Scientist: The site on this Dabb family protein from Dyadobacter features a helical isoleucine, a greasy side chain just after an aspartate and a glutamine. We have a nanobody facing it.

The target is: MFVHNVFFWLKDKENEESRKALHAGLETLKGIESIVSVYIGTPASTRRPVIDASYDFAEIMIFDDEAGHDVYQIHPLHTKFVEDCAHLWEKVVIYDVEA

The starting nanobody is: QVQLVESGGGLVQAGGSLRLSCAASGRTYDLYIMGWFRQAPGKEREIVGAINLGRGITYYADSVRGRVTISRDYAQNTVYLQMNSLKPEDTAVYYCAALEESYDPRTGLFYSKLYWGQGTQVTVSS

How do we tell what a mutation does?

Colleague: Everything here is computed rather than measured, with effects on binding inferred from how favorable each predicted complex looks. Each design is compared with its parent, the best design so far. The isoleucine is target Ile74, and we number sequentially along each chain, without an antibody scheme.

Scientist: Nanobody Ile33, in CDR1, rests against target Asp70 and Ile74. What happens with Ile33 to Val?

Colleague: That design is predicted to bind more weakly. Valine reaches the same two residues, but elsewhere nanobody Leu114 loses target Pro76, while nanobody Arg55 settles against target Glu66. The cost may lie in how the wider interface adjusts.

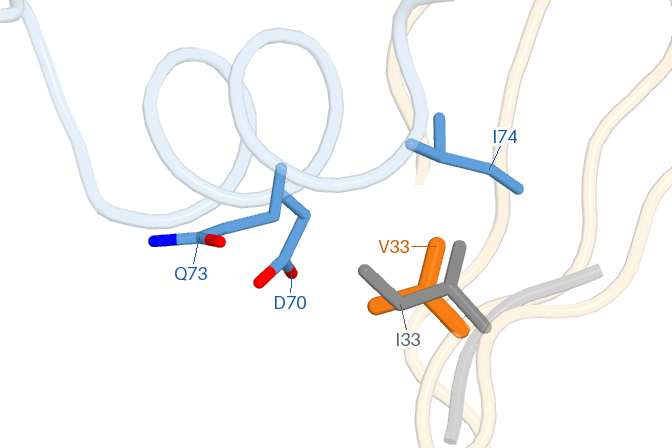
Ile33 to Val beside target Asp70, Gln73 and Ile74, with the old side chain gray, the new one orange and target residues blue. Here and below, any dashes link polar atoms that lie close in one sampled model; the description keeps to bonds found in a majority of the models.

Scientist: Leu114, in CDR3, touches target Ile74, Pro76 and Thr79. What about Leu114 to Val?

Colleague: Predicted binding improves, and this becomes the parent. Valine keeps only Ile74, and nanobody Glu101 loses its hydrogen bond to target Gln73. However, framework Ile47 now meets target Glu33 and forms a backbone hydrogen bond with it, and nanobody Tyr59 reaches target Ser34. A shorter side chain may let the nanobody settle toward that loop.

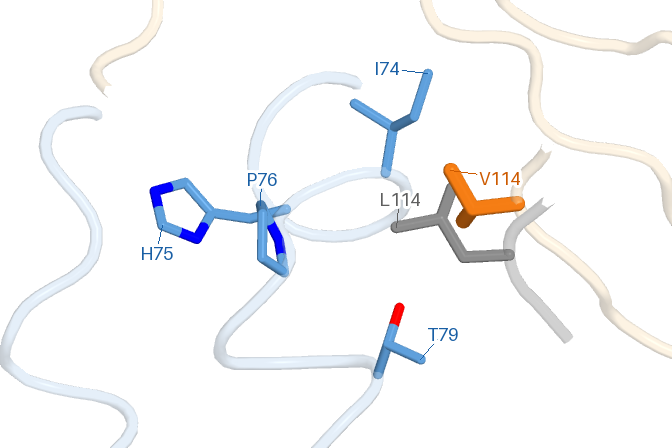
Leu114 to Val, with target Ile74, His75, Pro76 and Thr79.

Scientist: Tyr59, in CDR2, now lies across target Ser34, Ala67, Gly68 and Val71. Suppose we take Tyr59 to Leu?

Colleague: Predicted binding is greatly reduced. No reliable binding arrangement emerges, so there are no new contacts to interpret. Those small target residues offer a surface that probably suits a broad ring better than a branched chain.

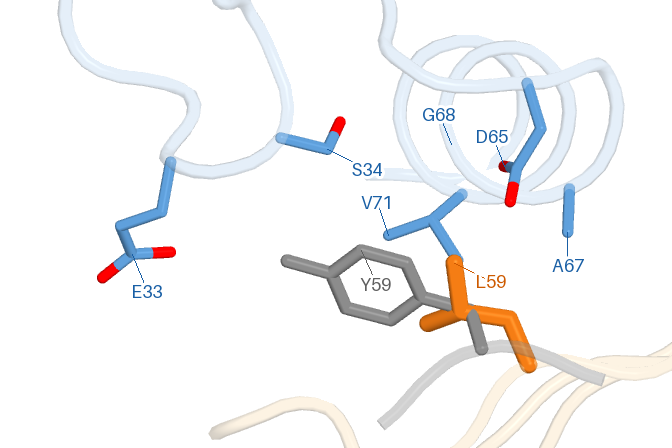
Tyr59 to Leu, with target Glu33, Ser34, Asp65, Ala67, Gly68 and Val71.

Scientist: And Tyr59 to Phe, keeping a ring at that same patch?

Colleague: It is predicted to bind much more weakly. Phenylalanine retains target Ala67 and Val71 but loses Ser34 and Gly68, and the backbone hydrogen bond from nanobody Ile47 to target Glu33 disappears. Only the hydroxyl is missing, so that group seems to help seat the nanobody against the loop.

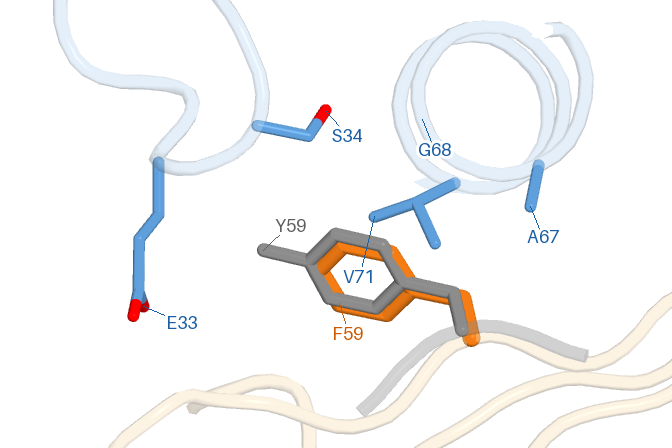
Tyr59 to Phe, with target Glu33, Ser34, Ala67, Gly68 and Val71.

Scientist: In CDR3, Leu99 leans on target Gln73 and Ile74. How does Leu99 to Val fare?

Colleague: There is a large drop in predicted binding. Valine holds Ile74 but lets go of Gln73. Nanobody Ile47 also loses target Glu33, and framework Phe37 loses target His75. New contacts, including nanobody Phe110 with target Val82 and Trp89, do not compensate. Leucine's extra reach probably helps keep the interface aligned.

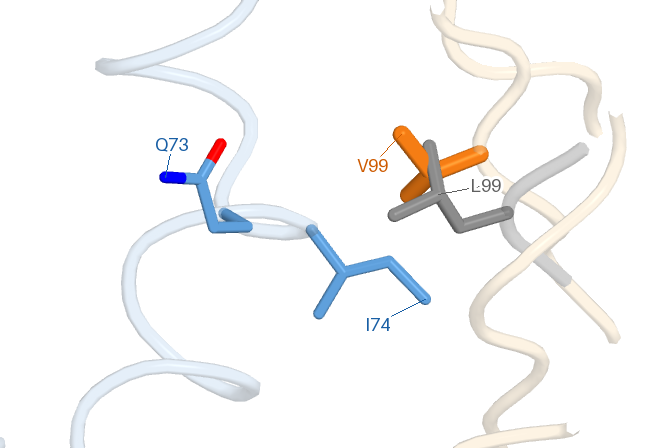
Leu99 to Val, with target Gln73 and Ile74.

Scientist: What does Ile33 to Val do in the present parent, where the isoleucine still touches target Asp70 and Ile74?

Colleague: This time the design is predicted to bind more tightly, so Val33 joins Val114 in the parent. It touches the same two residues, and the contacts do not explain the gain. The only difference from the earlier design is Val114, which suggests that the two positions, both touching target Ile74, influence each other.

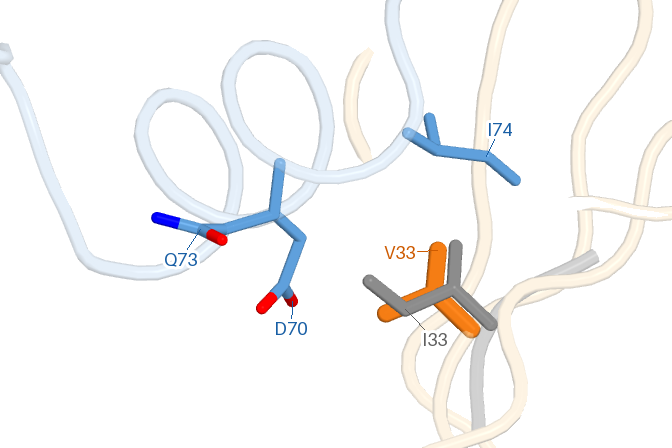
Ile33 to Val in the Val114 parent, with target Asp70, Gln73 and Ile74.

Scientist: With target Asp70 and Ile74 as its neighbors, how about Val33 to Asn?

Colleague: Predicted binding falls sharply, and the complex has no dependable model. An amide could in principle hydrogen-bond to the aspartate, but it would also put a polar group against the isoleucine. Losing that nonpolar contact is a plausible cause.

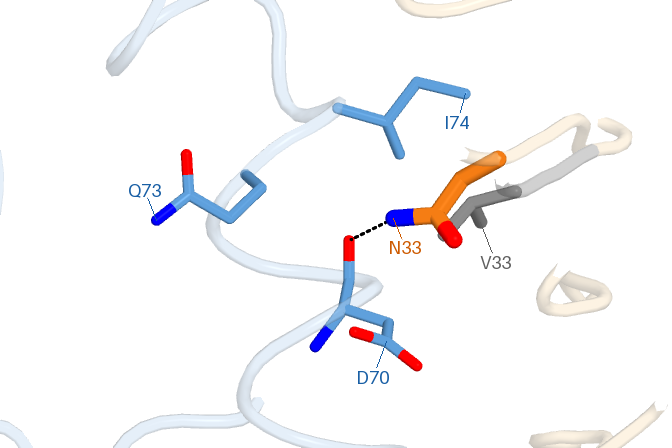
Val33 to Asn, with target Asp70, Gln73 and Ile74.

Scientist: Val114 touches just target Ile74. What comes of Val114 to Ser?

Colleague: The nanobody is predicted to bind far more weakly. Serine only grazes target Thr79 and no longer covers Ile74. It is probably too small and polar to replace valine's methyl groups.

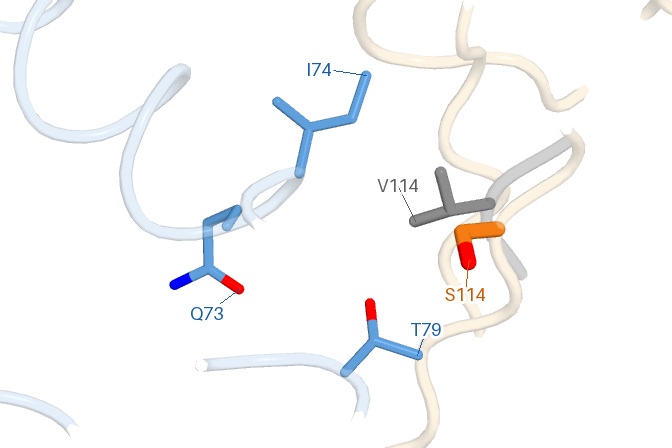
Val114 to Ser, with target Gln73, Ile74 and Thr79.

Scientist: Ala50, in CDR2, makes only a glancing contact with target Val71. What about Ala50 to Leu?

Colleague: Predicted binding is reduced. Leucine reaches target Asp70, Val71 and Ile74, but the nanobody shifts. New hydrogen bonds link its Asn52 to target Glu66 and its Glu101 to target Gln73, while Val33 loses target Ile74 and Phe37 loses target His75 and Pro76. The added bulk seems to displace contacts worth more than those it makes.

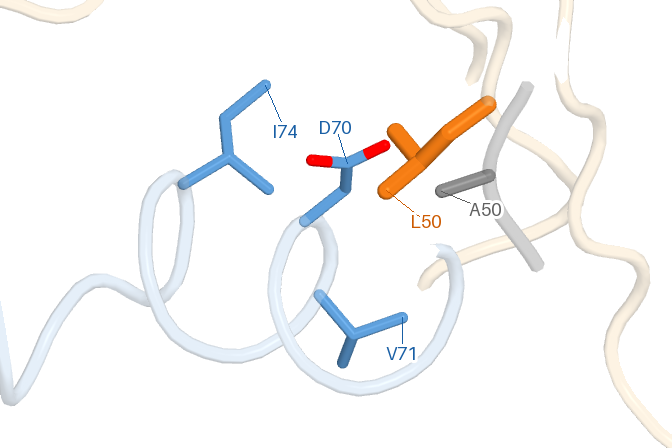
Ala50 to Leu, with target Asp70, Val71 and Ile74.

Scientist: Back at the valine resting on target Ile74 from CDR3, what does Val114 to Gln do?

Colleague: It greatly reduces predicted binding. Glutamine hydrogen-bonds to the backbone of Ile74 and to target Thr79, which it also lies against. But polar groups give up their bonds to water on entering an interface, so these may bring too little to replace valine's nonpolar contact.

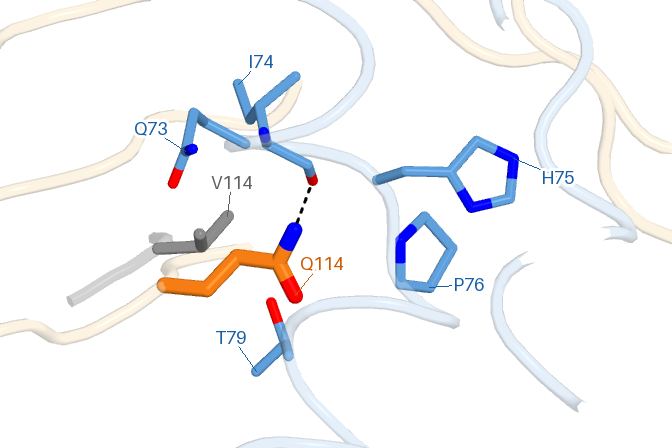
Val114 to Gln, with target Gln73, Ile74, His75, Pro76 and Thr79.

Scientist: Glu101, in CDR3, only brushes target Gln73 in this parent. And Glu101 to Asp?

Colleague: Predicted binding is essentially unchanged, and the parent keeps Glu101. The shorter aspartate has no consistent contact with the target, which suggests that the light touch on Gln73 contributes little.

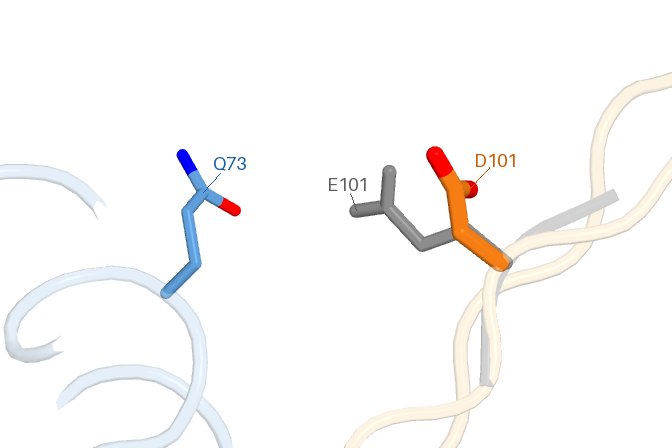
Glu101 to Asp, with target Gln73.

Scientist: Consider Tyr59 to Pro, replacing the ring over target Ser34, Ala67, Gly68 and Val71.

Colleague: That design is predicted to bind much more weakly. Proline makes no lasting target contact, and the nanobody moves. Its Ala50 and Asn52 gain contacts around target Asp70, but Ile47 loses target Glu33 and Phe37 loses target His75. Proline removes the broad contact surface and may also disturb the local backbone.

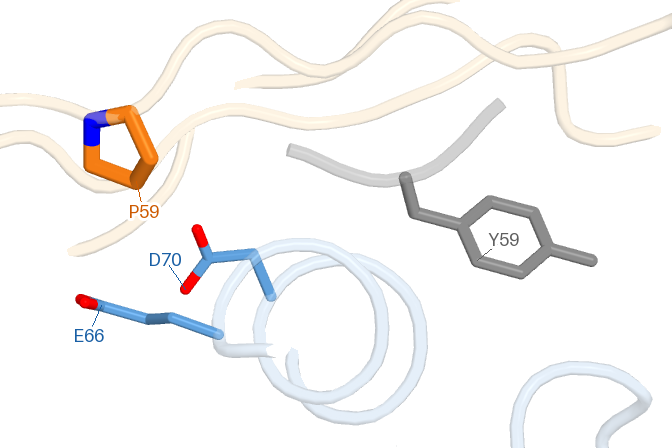
Tyr59 to Pro, with the old binder laid onto the new pose and target Glu66 and Asp70 drawn.

Scientist: What about Leu99 to Trp, where leucine meets target Gln73 and Ile74?

Colleague: Predicted binding is far weaker, with no trustworthy placement of the nanobody. The large indole may simply not fit. Since valine also fares poorly, this position appears to need something close to leucine's size and shape.

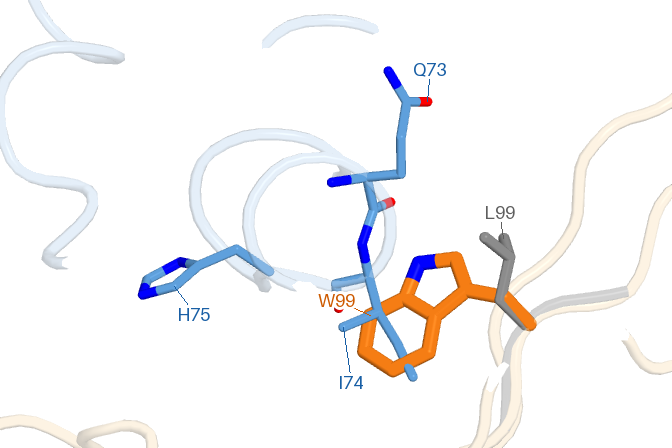
Leu99 to Trp, laid onto the earlier design's pose, with target Gln73, Ile74 and His75.

Scientist: Phe110, in CDR3, has no consistent target contact in this parent. What happens with Phe110 to Glu?

Colleague: The design is predicted to bind more tightly, so Glu110 is carried forward with Val33 and Val114. Glutamate makes no stable contact either, leaving the gain unexplained by the interface. A charged side chain might suit a solvent-facing loop position better, but that is conjecture.

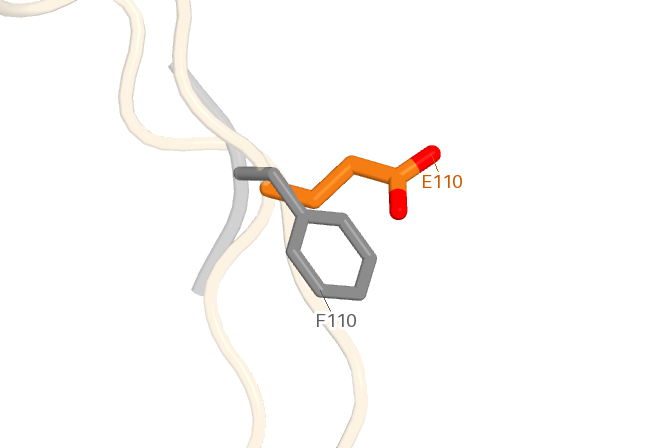
Phe110 to Glu, with no target residue close enough to be drawn.

Scientist: In this new parent, Val114 still touches target Ile74. What if we restore the original residue with Val114 to Leu?

Colleague: Predicted binding suffers a large loss. Leucine touches both Ile74 and target Thr79, so reaching more residues is no guarantee of a better fit. Together with serine and glutamine, this points to a preference for a compact, nonpolar side chain.

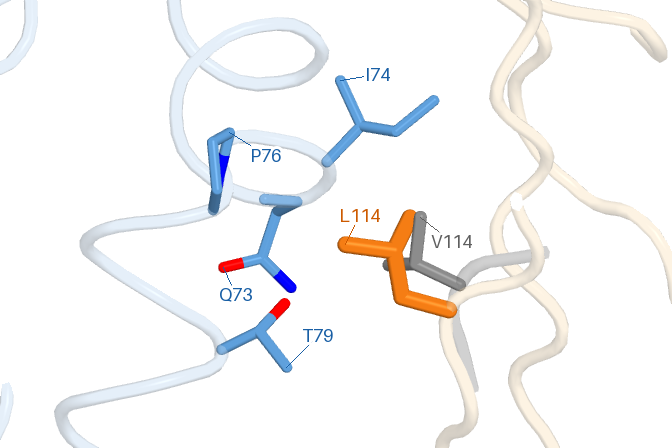
Val114 to Leu, with target Gln73, Ile74, Pro76 and Thr79.

Scientist: Ile57, in CDR2, sits against target Glu66 and Ala67. How does Ile57 to Val compare?

Colleague: Predicted binding stays about the same, and the parent is kept. Valine only skims target Ala67 and Asp70, and nanobody Asn52 lies less snugly against Asp70. Close contact at position 57 seems to matter little.

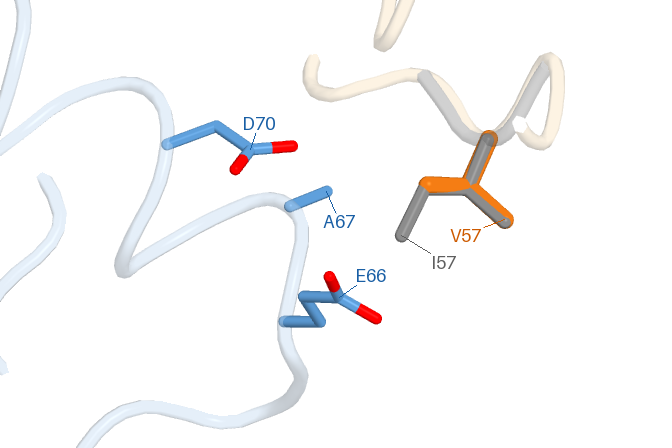
Ile57 to Val, with target Glu66, Ala67 and Asp70.

Scientist: And Ile57 to Trp, putting a larger residue beside target Glu66 and Ala67?

Colleague: Again there is no clear change in predicted binding, so Ile57 stays. Tryptophan lies against Glu66, while nanobody Arg55 loses its salt bridge to that residue and Asn52 loosens against target Asp70. The ring may offset those losses, or they may count for little.

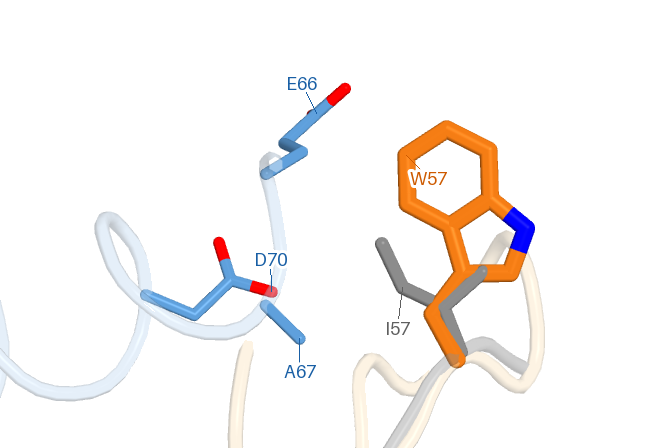
Ile57 to Trp, with target Glu66, Ala67 and Asp70.

Scientist: What about Tyr59 to His, a polar ring for the patch of target Ser34, Ala67, Gly68 and Val71?

Colleague: It is predicted to bind much more weakly. Histidine touches all four residues, so the contacts alone do not account for the loss. Considering every replacement here, the patch may need both tyrosine's larger ring and its hydroxyl.

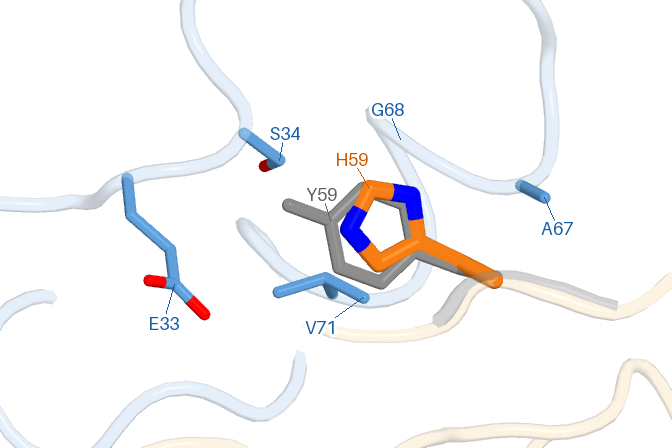
Tyr59 to His, with target Glu33, Ser34, Ala67, Gly68 and Val71.

Scientist: Asn52, in CDR2, rests against target Asp70 and hydrogen-bonds to it. What does Asn52 to Phe do?

Colleague: Predicted binding drops steeply, and no credible complex emerges. Phenylalanine's side chain cannot donate that hydrogen bond, and it would place a bulky nonpolar ring beside a carboxylate. Either could be responsible.

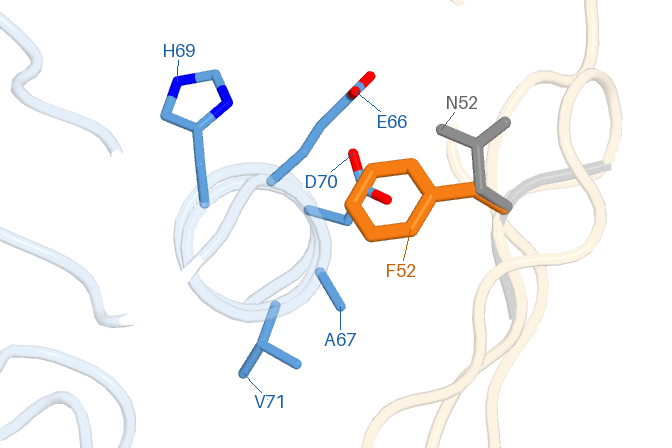
Asn52 to Phe, laid onto the earlier design's pose, with target Glu66, Ala67, His69, Asp70 and Val71.

Scientist: Which design comes out best overall?

Colleague: The one combining Leu114 to Val, Ile33 to Val and Phe110 to Glu. It is predicted to bind far more tightly than the starting nanobody, and its interface is modelled with confidence.

Its sequence is: QVQLVESGGGLVQAGGSLRLSCAASGRTYDLYVMGWFRQAPGKEREIVGAINLGRGITYYADSVRGRVTISRDYAQNTVYLQMNSLKPEDTAVYYCAALEESYDPRTGLEYSKVYWGQGTQVTVSS

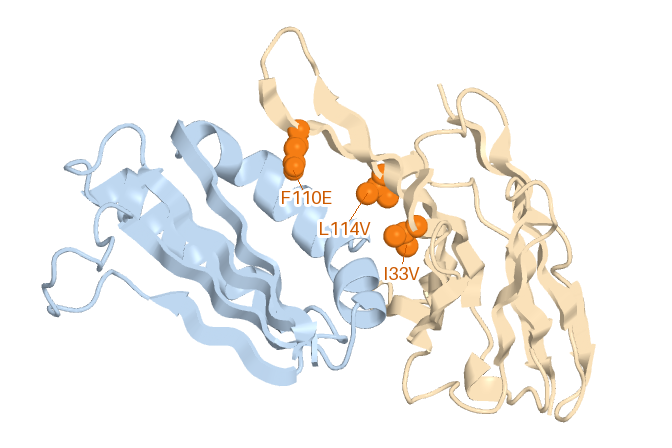
The whole final complex, with the target pale blue, the binder pale orange and side chains that differ from the start as orange spheres.

Scientist: So what does this target want from a binder?

Colleague: The predictions favor a closely fitted nonpolar collar around target Ile74, formed by nanobody Val33, Phe37, Ala97, Leu99 and Val114, with Phe37 and Trp116 on target Pro76. Size matters there: valine at 114, leucine at 99, and valine at 33 once Val114 is present.

They also favor Tyr59 across target Ser34, Ala67, Gly68 and Val71, the Ile47 backbone bonded to target Glu33, and a small hydrogen-bond donor, Asn52, facing target Asp70. Nanobody Tyr32 and Arg55 make polar contacts with target Glu66, though the salt bridge appears dispensable with Trp57. Positions 57 and 101 tolerate the changes tried, and glutamate is preferred to phenylalanine at 110.

They disfavor polar side chains at 33 or 114, extra bulk at 50, 52 or 99, and every replacement tried for Tyr59. An added contact or hydrogen bond is not worth disturbing the predicted fit around target Ile74.